# Single substitutions in a nanobody designed against RS21-C6

The target was the bacterial RS21-C6 protein.

Target sequence: MNTLKENPTLADLQSQVKEFCEERGWNKNSNLVILSGLVEELGELTRAMRDYRGEWEQDGKESKKGQKHHLEGEFADVLNYLLDLANYFDIDLEKAYREKWEINQTRKWNNENKT

Starting nanobody, numbered sequentially along the chain: QVQLVESGGGLVQPGGSLRLSCAASGFTVSRYTMAWFRQAPGKEREGVSWLIKNGTFTTYVDSVKDRFTISRHNANNTVYLQMNMLKPEDTAIYYCAATRRAFFFLGEEDYYYWGQGTQVTVSS

Modelled complex:
Amino acid sequence: MNTLKENPTLADLQSQVKEFCEERGWNKNSNLVILSGLVEELGELTRAMRDYRGEWEQDGKESKKGQKHHLEGEFADVLNYLLDLANYFDIDLEKAYREKWEINQTRKWNNENKT
Amino acid sequence: QVQLVESGGGLVQPGGSLRLSCAASGFTVSRYTMAWFRQAPGKEREGVSWLIKNGTFTTYVDSVKDRFTISRHNANNTVYLQMNMLKPEDTAIYYCAATRRAFFFLGEEDYYYWGQGTQVTVSS
Repeated sequence: MNTLKENPTLADLQSQVKEFCEERGWNKNSNLVILSGLVEELGELTRAMRDYRGEWEQDGKESKKGQKHHLEGEFADVLNYLLDLANYFDIDLEKAYREKWEINQTRKWNNENKT
Repeated sequence: QVQLVESGGGLVQPGGSLRLSCAASGFTVSRYTMAWFRQAPGKEREGVSWLIKNGTFTTYVDSVKDRFTISRHNANNTVYLQMNMLKPEDTAIYYCAATRRAFFFLGEEDYYYWGQGTQVTVSS
């Protein structure tokens, strides 16, 4: 059993998803299949958020604690699909995020420093 | 109330086929990850087949790969397990299970709803 590190990096999470999918042949799915899963889970996340906020009744009378637990699961589901999609395109998420962040934060972010 | 009811088990000779059914009530099967687990006498319950709720991911334990097929029929709210080329080692009680989790949640500890089980016996 692969045990996730206590403070996993994005690379650790991407590797775990990649290994899991490769072991099961799921790495052969098209990016559109992965994207459709992500979009569906975003809808489920939205529903879980509204349930947690008390905006409408959902599947009976779950407690606030149970609704939070369900919401947490939807965040994990969305993250896993995003990681899978990033792996499909061989995107290093940490590097991509860091480069964008640094561009937005530097004093060289002006007309001369376009990327 | 949520219920999962398995049917279709029975006695079959090696090399034969069976189709298990799992009829669900109290929830819509398309919104759940559906799975089949089995427990042979004296052994721990093990996962057999999974159909992820988006309907695009399936997986199987290695020992049944290419012999078993999980499917879902949304109109009758039922999940099926087609079992072909059955072996004596497939003898077990088969359970249908459901969870709201997607992706990566294949262990029995992640499944909230369970059926009563249906016996499959493969012997000559």

All structures and outcomes were computed rather than measured, with each effect obtained by comparing the scores of predicted interfaces.

## The CDR2 and CDR3 loops

The first design carried Asn54Glu in CDR2. The starting nanobody had no reliable pose, so Asn54 could not be assigned a partner. The variant was inferior by the score and was dropped. Its pose was also uncertain, leaving any repulsion between the new carboxylate and this acidic target a conjecture.

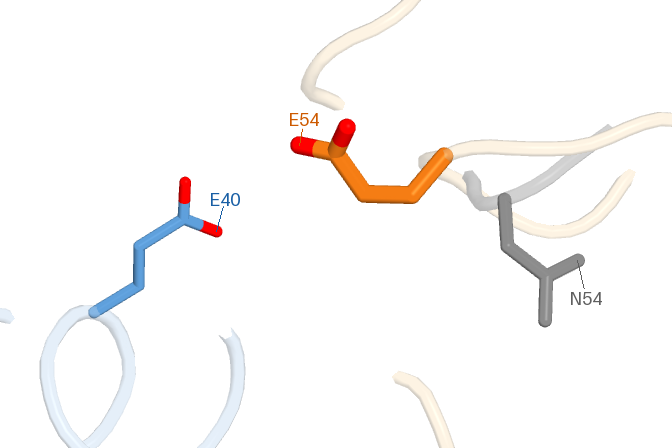
Asn54Glu near target Glu40, with the old binder laid onto the new pose (old side chain gray, new one orange, target residues blue). Each close-up shows one of several predicted models, with close polar atoms joined by dashes; the text counts only contacts that most of the models share.

Asn54Ser put a smaller, neutral side chain at the same unplaced position. The score was essentially unchanged, and the starting nanobody remained the parent sequence. No dependable pose emerged from which to judge the serine.

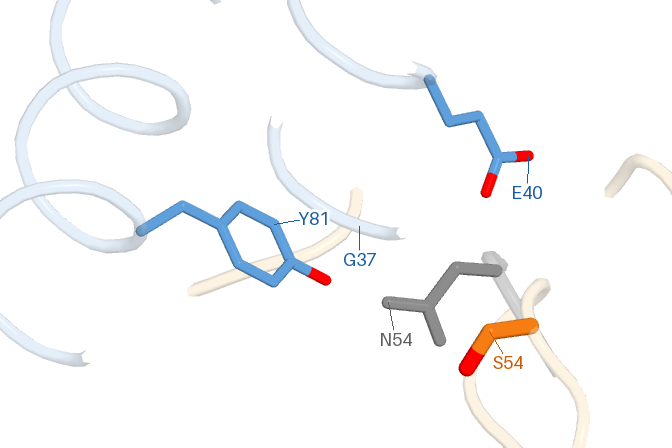
Asn54Ser with target Gly37, Glu40 and Tyr81.

In CDR3, Phe103Ile replaced an aromatic residue that likewise had no established contacts. This design scored level with the parent sequence and was not kept. With neither model settled on the target, the comparison said little about the ring's value.

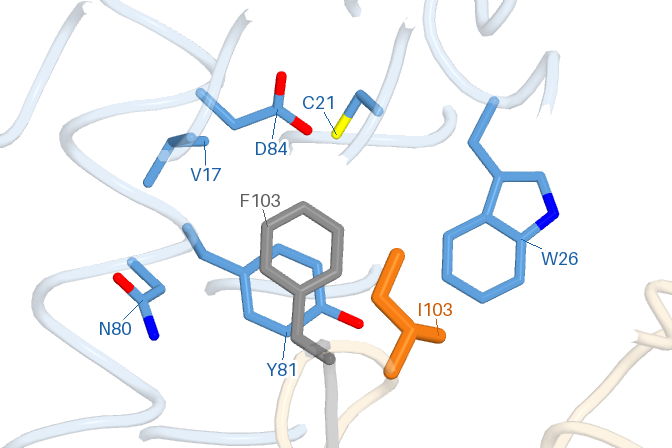
Phe103Ile with target Val17, Cys21, Trp26, Asn80, Tyr81 and Asp84.

Leu106Asp exchanged a hydrophobic CDR3 residue, also without known partners, for an acidic one. The design was superior by the score and became the parent sequence. A pose could now be assigned, in which Asp106 formed a salt bridge with target Arg24. This charge pair, which leucine cannot make, probably helped to fix the loop in place.

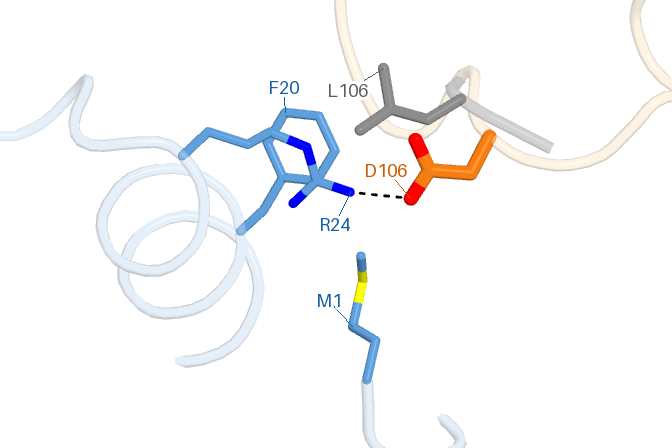
Leu106Asp with target Met1, Phe20 and Arg24.

## The middle of CDR3 and position 54 of CDR2

Arg101Asn removed a CDR3 arginine that formed a salt bridge with target Asp77. By the score, the result was far inferior, and Arg101 was retained. The complex could no longer be modelled with confidence. Asparagine is short and uncharged, so it presumably could not replace the attraction to the aspartate.

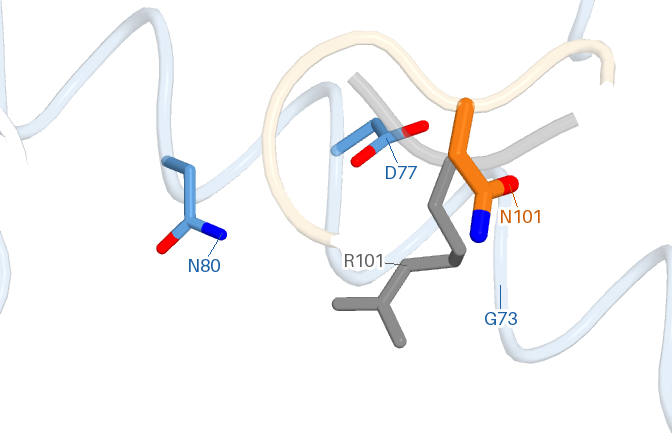
Arg101Asn with target Gly73, Asp77 and Asn80.

Phe103Ile was tested again, now in the Asp106 background, where the binder's Phe103 lay against target Phe20, Asn80 and Tyr81. Here it was greatly inferior to the parent sequence and left no reliable pose. A branched aliphatic side chain appeared to be a poor stand-in for a flat ring among aromatic neighbours. The earlier tie had probably reflected the lack of a defined interface to lose.

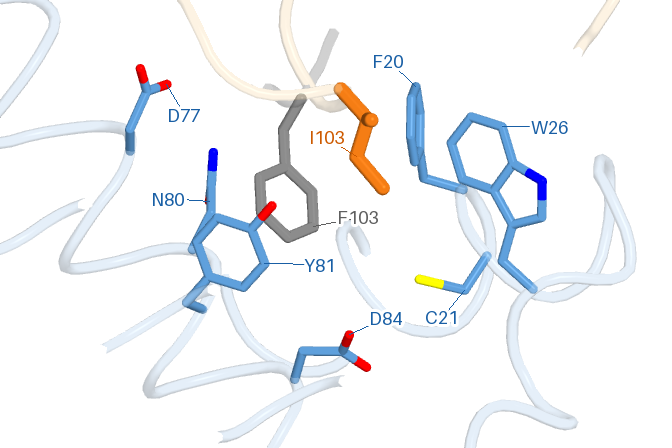
Phe103Ile with target Phe20, Cys21, Trp26, Asp77, Asn80, Tyr81 and Asp84.

Asn54Ser was also repeated in this background, in which Asn54 only grazed target Glu40 and Glu44. The two sequences scored alike, and the parent sequence stood. Ser54 made marginal contact with target Gly37, Glu40 and Tyr81. Elsewhere, binder Phe57 gained packing on target Trp26 and binder Arg100 a hydrogen bond to target His70, while binder Phe104 lost its contact with target Asn80.

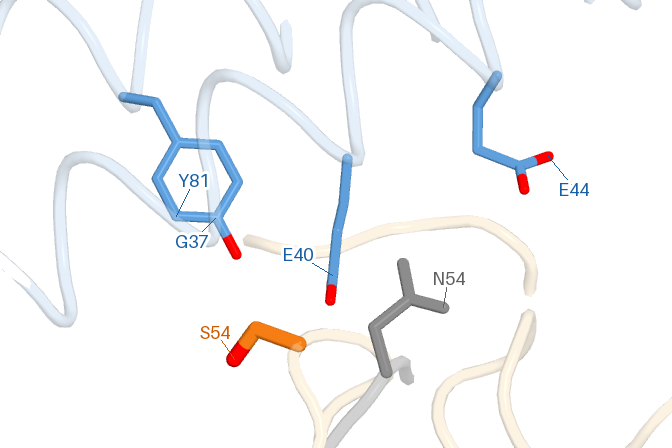
Asn54Ser with target Gly37, Glu40, Glu44 and Tyr81.

Phe104Trp enlarged a CDR3 ring that rested on target Gln16, Val17, Phe20 and Asn80. The score placed this design below the parent sequence, and it was discarded. Its pose was uncertain. The larger indole may not have fitted the helical surface that accommodated phenylalanine.

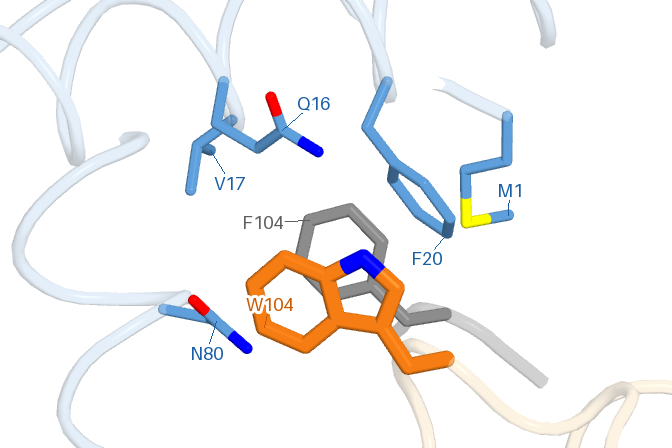
Phe104Trp with target Met1, Gln16, Val17, Phe20 and Asn80.

Phe103Ser put a small polar residue in place of the ring packed against target Phe20, Asn80 and Tyr81. It proved far inferior, and Phe103 stayed. As with isoleucine, no trustworthy pose remained. Together, the two substitutions suggested that this site needed the size and shape of an aromatic ring, beyond hydrophobicity alone.

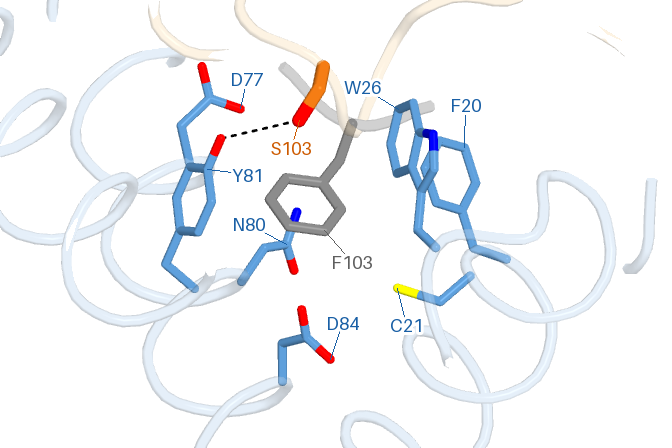
Phe103Ser with target Phe20, Cys21, Trp26, Asp77, Asn80, Tyr81 and Asp84.

Asp106His altered the binder residue that was salt-bridged to target Arg24. The design was inferior by the score and was not adopted. Its placement became uncertain, as it had been with leucine. Since neither histidine nor leucine offers arginine a negative charge, the carboxylate was the likely reason that aspartate was preferred.

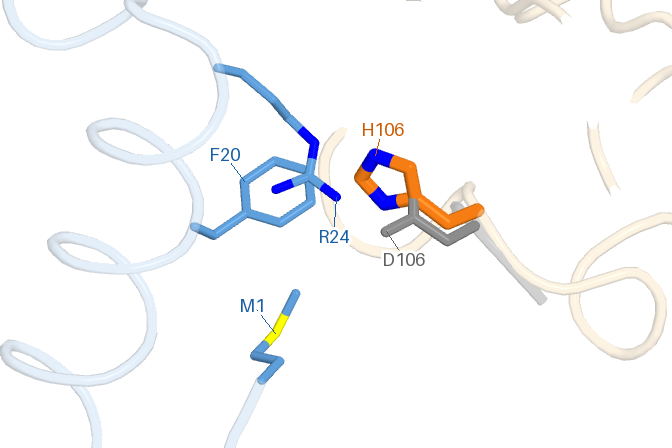
Asp106His with target Met1, Phe20 and Arg24, with the variant laid onto the earlier design's pose.

## CDR3 aromatic residues and CDR1

Tyr113Lys changed a residue at the end of CDR3 that merely brushed target Glu62. The score hardly moved, and the tyrosine was kept. Lys113 made no persistent contact with the target. A nearby glutamate was evidently not enough to draw a lysine into a salt bridge at this peripheral position.

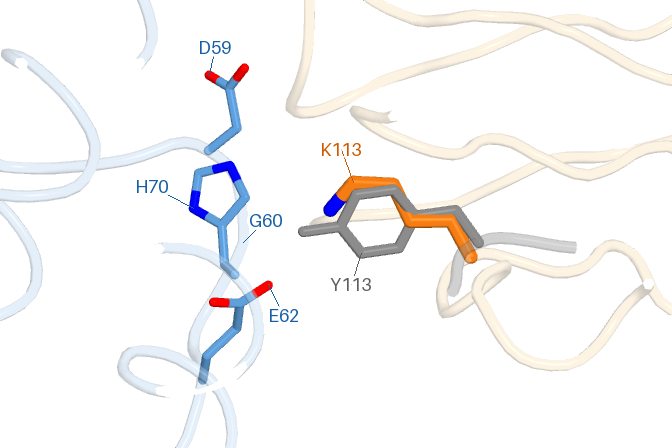
Tyr113Lys with target Asp59, Gly60, Glu62 and His70.

Phe105Leu replaced the CDR3 ring that contacted target Phe20 and Trp26. Relative to the parent sequence it was inferior, and it was set aside. The model gave no dependable pose. Leucine is hydrophobic, but it probably offered too little flat surface to the two target rings.

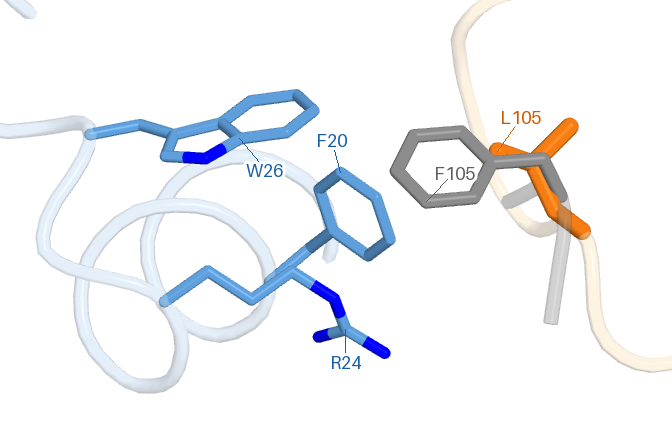
Phe105Leu with target Phe20, Arg24 and Trp26.

Tyr112His introduced a smaller ring where the binder's tyrosine lay against target Glu62. This design was comparable to the parent sequence and did not replace it. His112 had no lasting target contact, and binder Phe104 lost its packing on target Asn80. Neither contact seemed to matter much to the score.

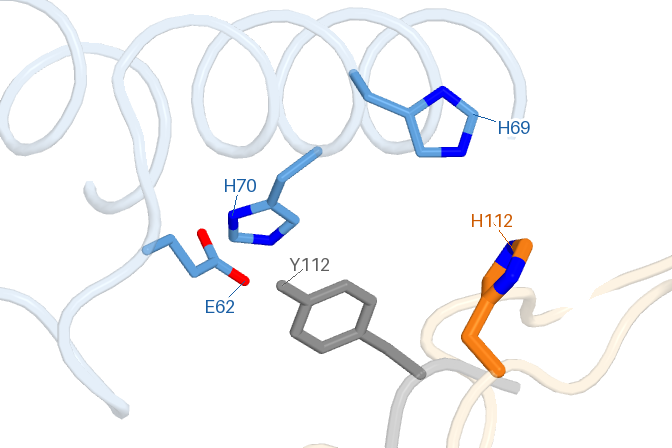
Tyr112His with target Glu62, His69 and His70.

In CDR1, Arg31Gln neutralized a residue that formed a salt bridge with target Glu44 but also lay near the like-charged target Arg47. The variant was far inferior by the score, so Arg31 remained. The pose was no longer reliable. The attraction to Glu44 apparently outweighed any repulsion from Arg47.

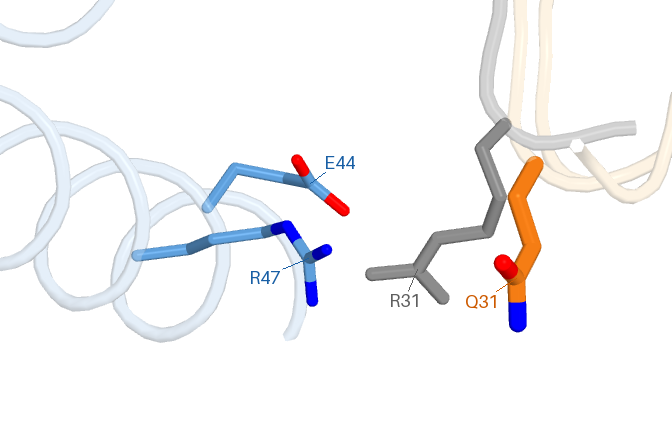
Arg31Gln with target Glu44 and Arg47.

## CDR2 and the first half of CDR3

Phe57Arg placed a long, basic side chain in CDR2, where the phenylalanine had packed on target Val33. The design was far superior by the score and became the parent sequence, carrying Asp106 with it. Arg57 lay against target Trp26, hydrogen-bonded to the target loop residue Asn29 and formed a salt bridge with target Asp84. Arginine probably suited this mixed site because it can both pack on a ring and engage polar groups.

Neighbouring binder residues gained contacts too: Lys53 formed a salt bridge with target Asp77, Thr58 made a backbone hydrogen bond to target Trp26, and Thr59 packed on the same tryptophan. Binder Phe104 lost its contact with target Asn80. The benefit may therefore have involved a closer seating of CDR2 as a whole.

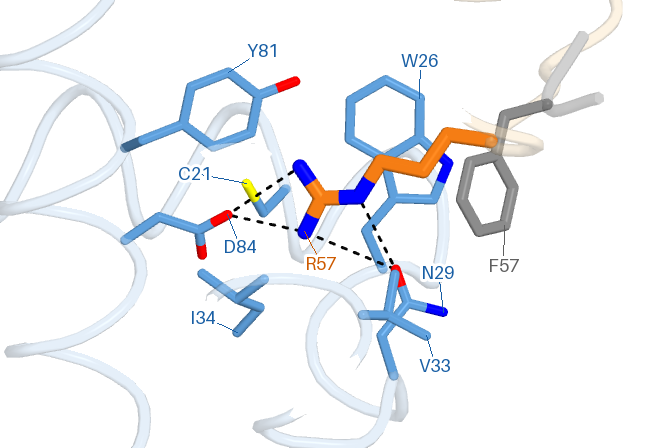
Phe57Arg with target Cys21, Trp26, Asn29, Val33, Ile34, Tyr81 and Asp84.

Phe105Thr shortened the CDR3 residue that still rested on target Phe20 and Trp26. It scored as inferior to the new parent sequence and was rejected. Thr105 scarcely reached Phe20, and salt bridges were lost from binder Lys53 to target Asp77 and from binder Arg100 to target Glu74. As with leucine, the loss of aromatic packing was the likely cause, and it may have loosened other parts of the interface.

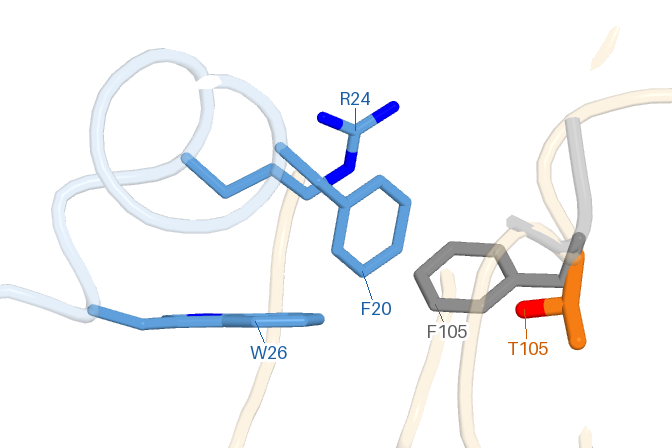
Phe105Thr with target Phe20, Arg24 and Trp26.

Asn54Ser was examined in the Arg57 background, where Asn54 packed on target Glu40 and hydrogen-bonded to target Glu41. This time the score was superior, and the design became the parent sequence. Ser54 only skimmed target Gly37, Glu40 and Tyr81. Binder Tyr112 gained a hydrogen bond to target His69, while binder Arg100 lost a salt bridge with target Glu44. These contacts did not clearly explain the gain. A smaller residue may have helped only once CDR2 was closely engaged, which would fit the two earlier ties.

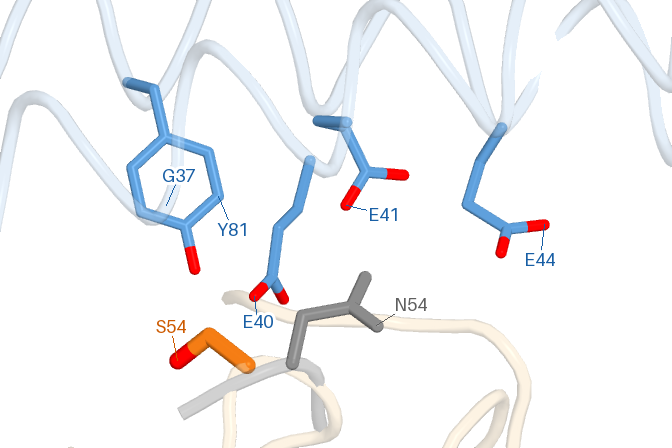
Asn54Ser with target Gly37, Glu40, Glu41, Glu44 and Tyr81.

Arg101Lys preserved the positive charge of a CDR3 residue that by now made only slight contact with target Asp77. The score showed no appreciable difference, and the arginine was kept. Lys101 was similarly marginal, and the hydrogen bond from binder Tyr112 to target His69 disappeared. Set beside the asparagine result, this suggested that charge mattered more than the particular basic residue, although the backgrounds differed.

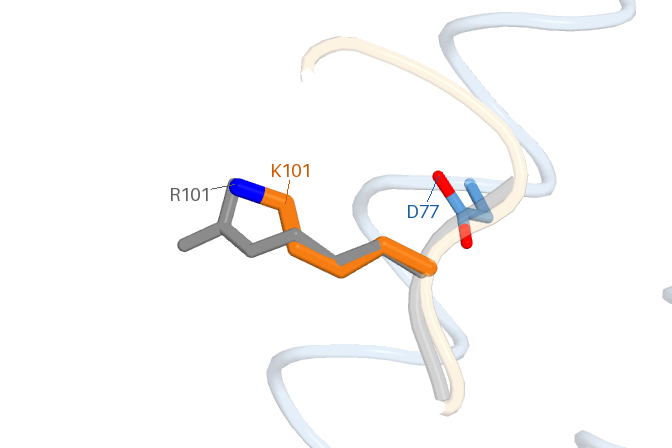
Arg101Lys with target Asp77.

## The whole interface

The best design was Asn54Ser + Phe57Arg + Leu106Asp. It was far superior to the starting nanobody by the score, and its interface was predicted with moderate confidence.

Its sequence was: QVQLVESGGGLVQPGGSLRLSCAASGFTVSRYTMAWFRQAPGKEREGVSWLIKSGTRTTYVDSVKDRFTISRHNANNTVYLQMNMLKPEDTAIYYCAATRRAFFFDGEEDYYYWGQGTQVTVSS

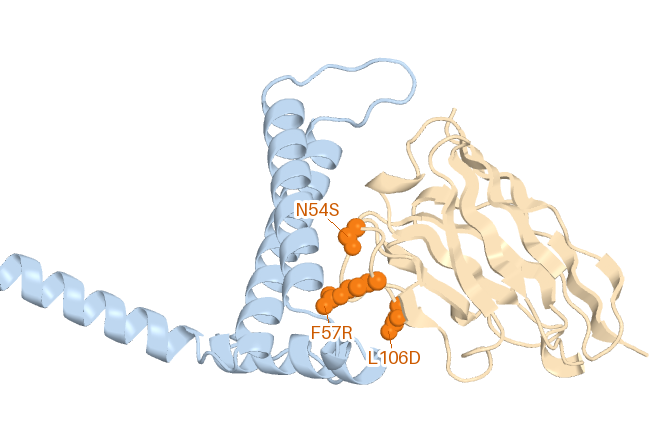
The final complex, with the target in pale blue, the binder in pale orange and the side chains that differ from the start as orange spheres.

The predictions favored a run of phenylalanines at binder positions 103 to 105, gathered around target Phe20. Phe103 also covered target Val17, Asn80, Tyr81 and Asp84, Phe104 reached target Gln16 and Val17, and Phe105 met target Trp26. Just before them, binder Ala102 packed on target Tyr81 and made a backbone hydrogen bond to target Asp77. CDR2 engaged target Trp26 through Ile52, Arg57, Thr58 and Thr59.

Around this core, the predictions favored complementary charges: an acidic residue at binder position 106 for target Arg24, arginine at 57 for target Asp84 and Asn29, arginine at 31 for target Glu44, and a basic residue at 101 near target Asp77. Binder Lys53, which was never varied, paired with target Glu41 and Glu74. Serine was preferred at binder position 54 only in the Arg57 background, while positions 112 and 113 tolerated the substitutions tried.

The predictions argued against smaller, non-aromatic residues at binder positions 103 and 105, tryptophan at 104, loss of the charge at 31, 101 or 106 and, on less certain structural grounds, glutamate at 54.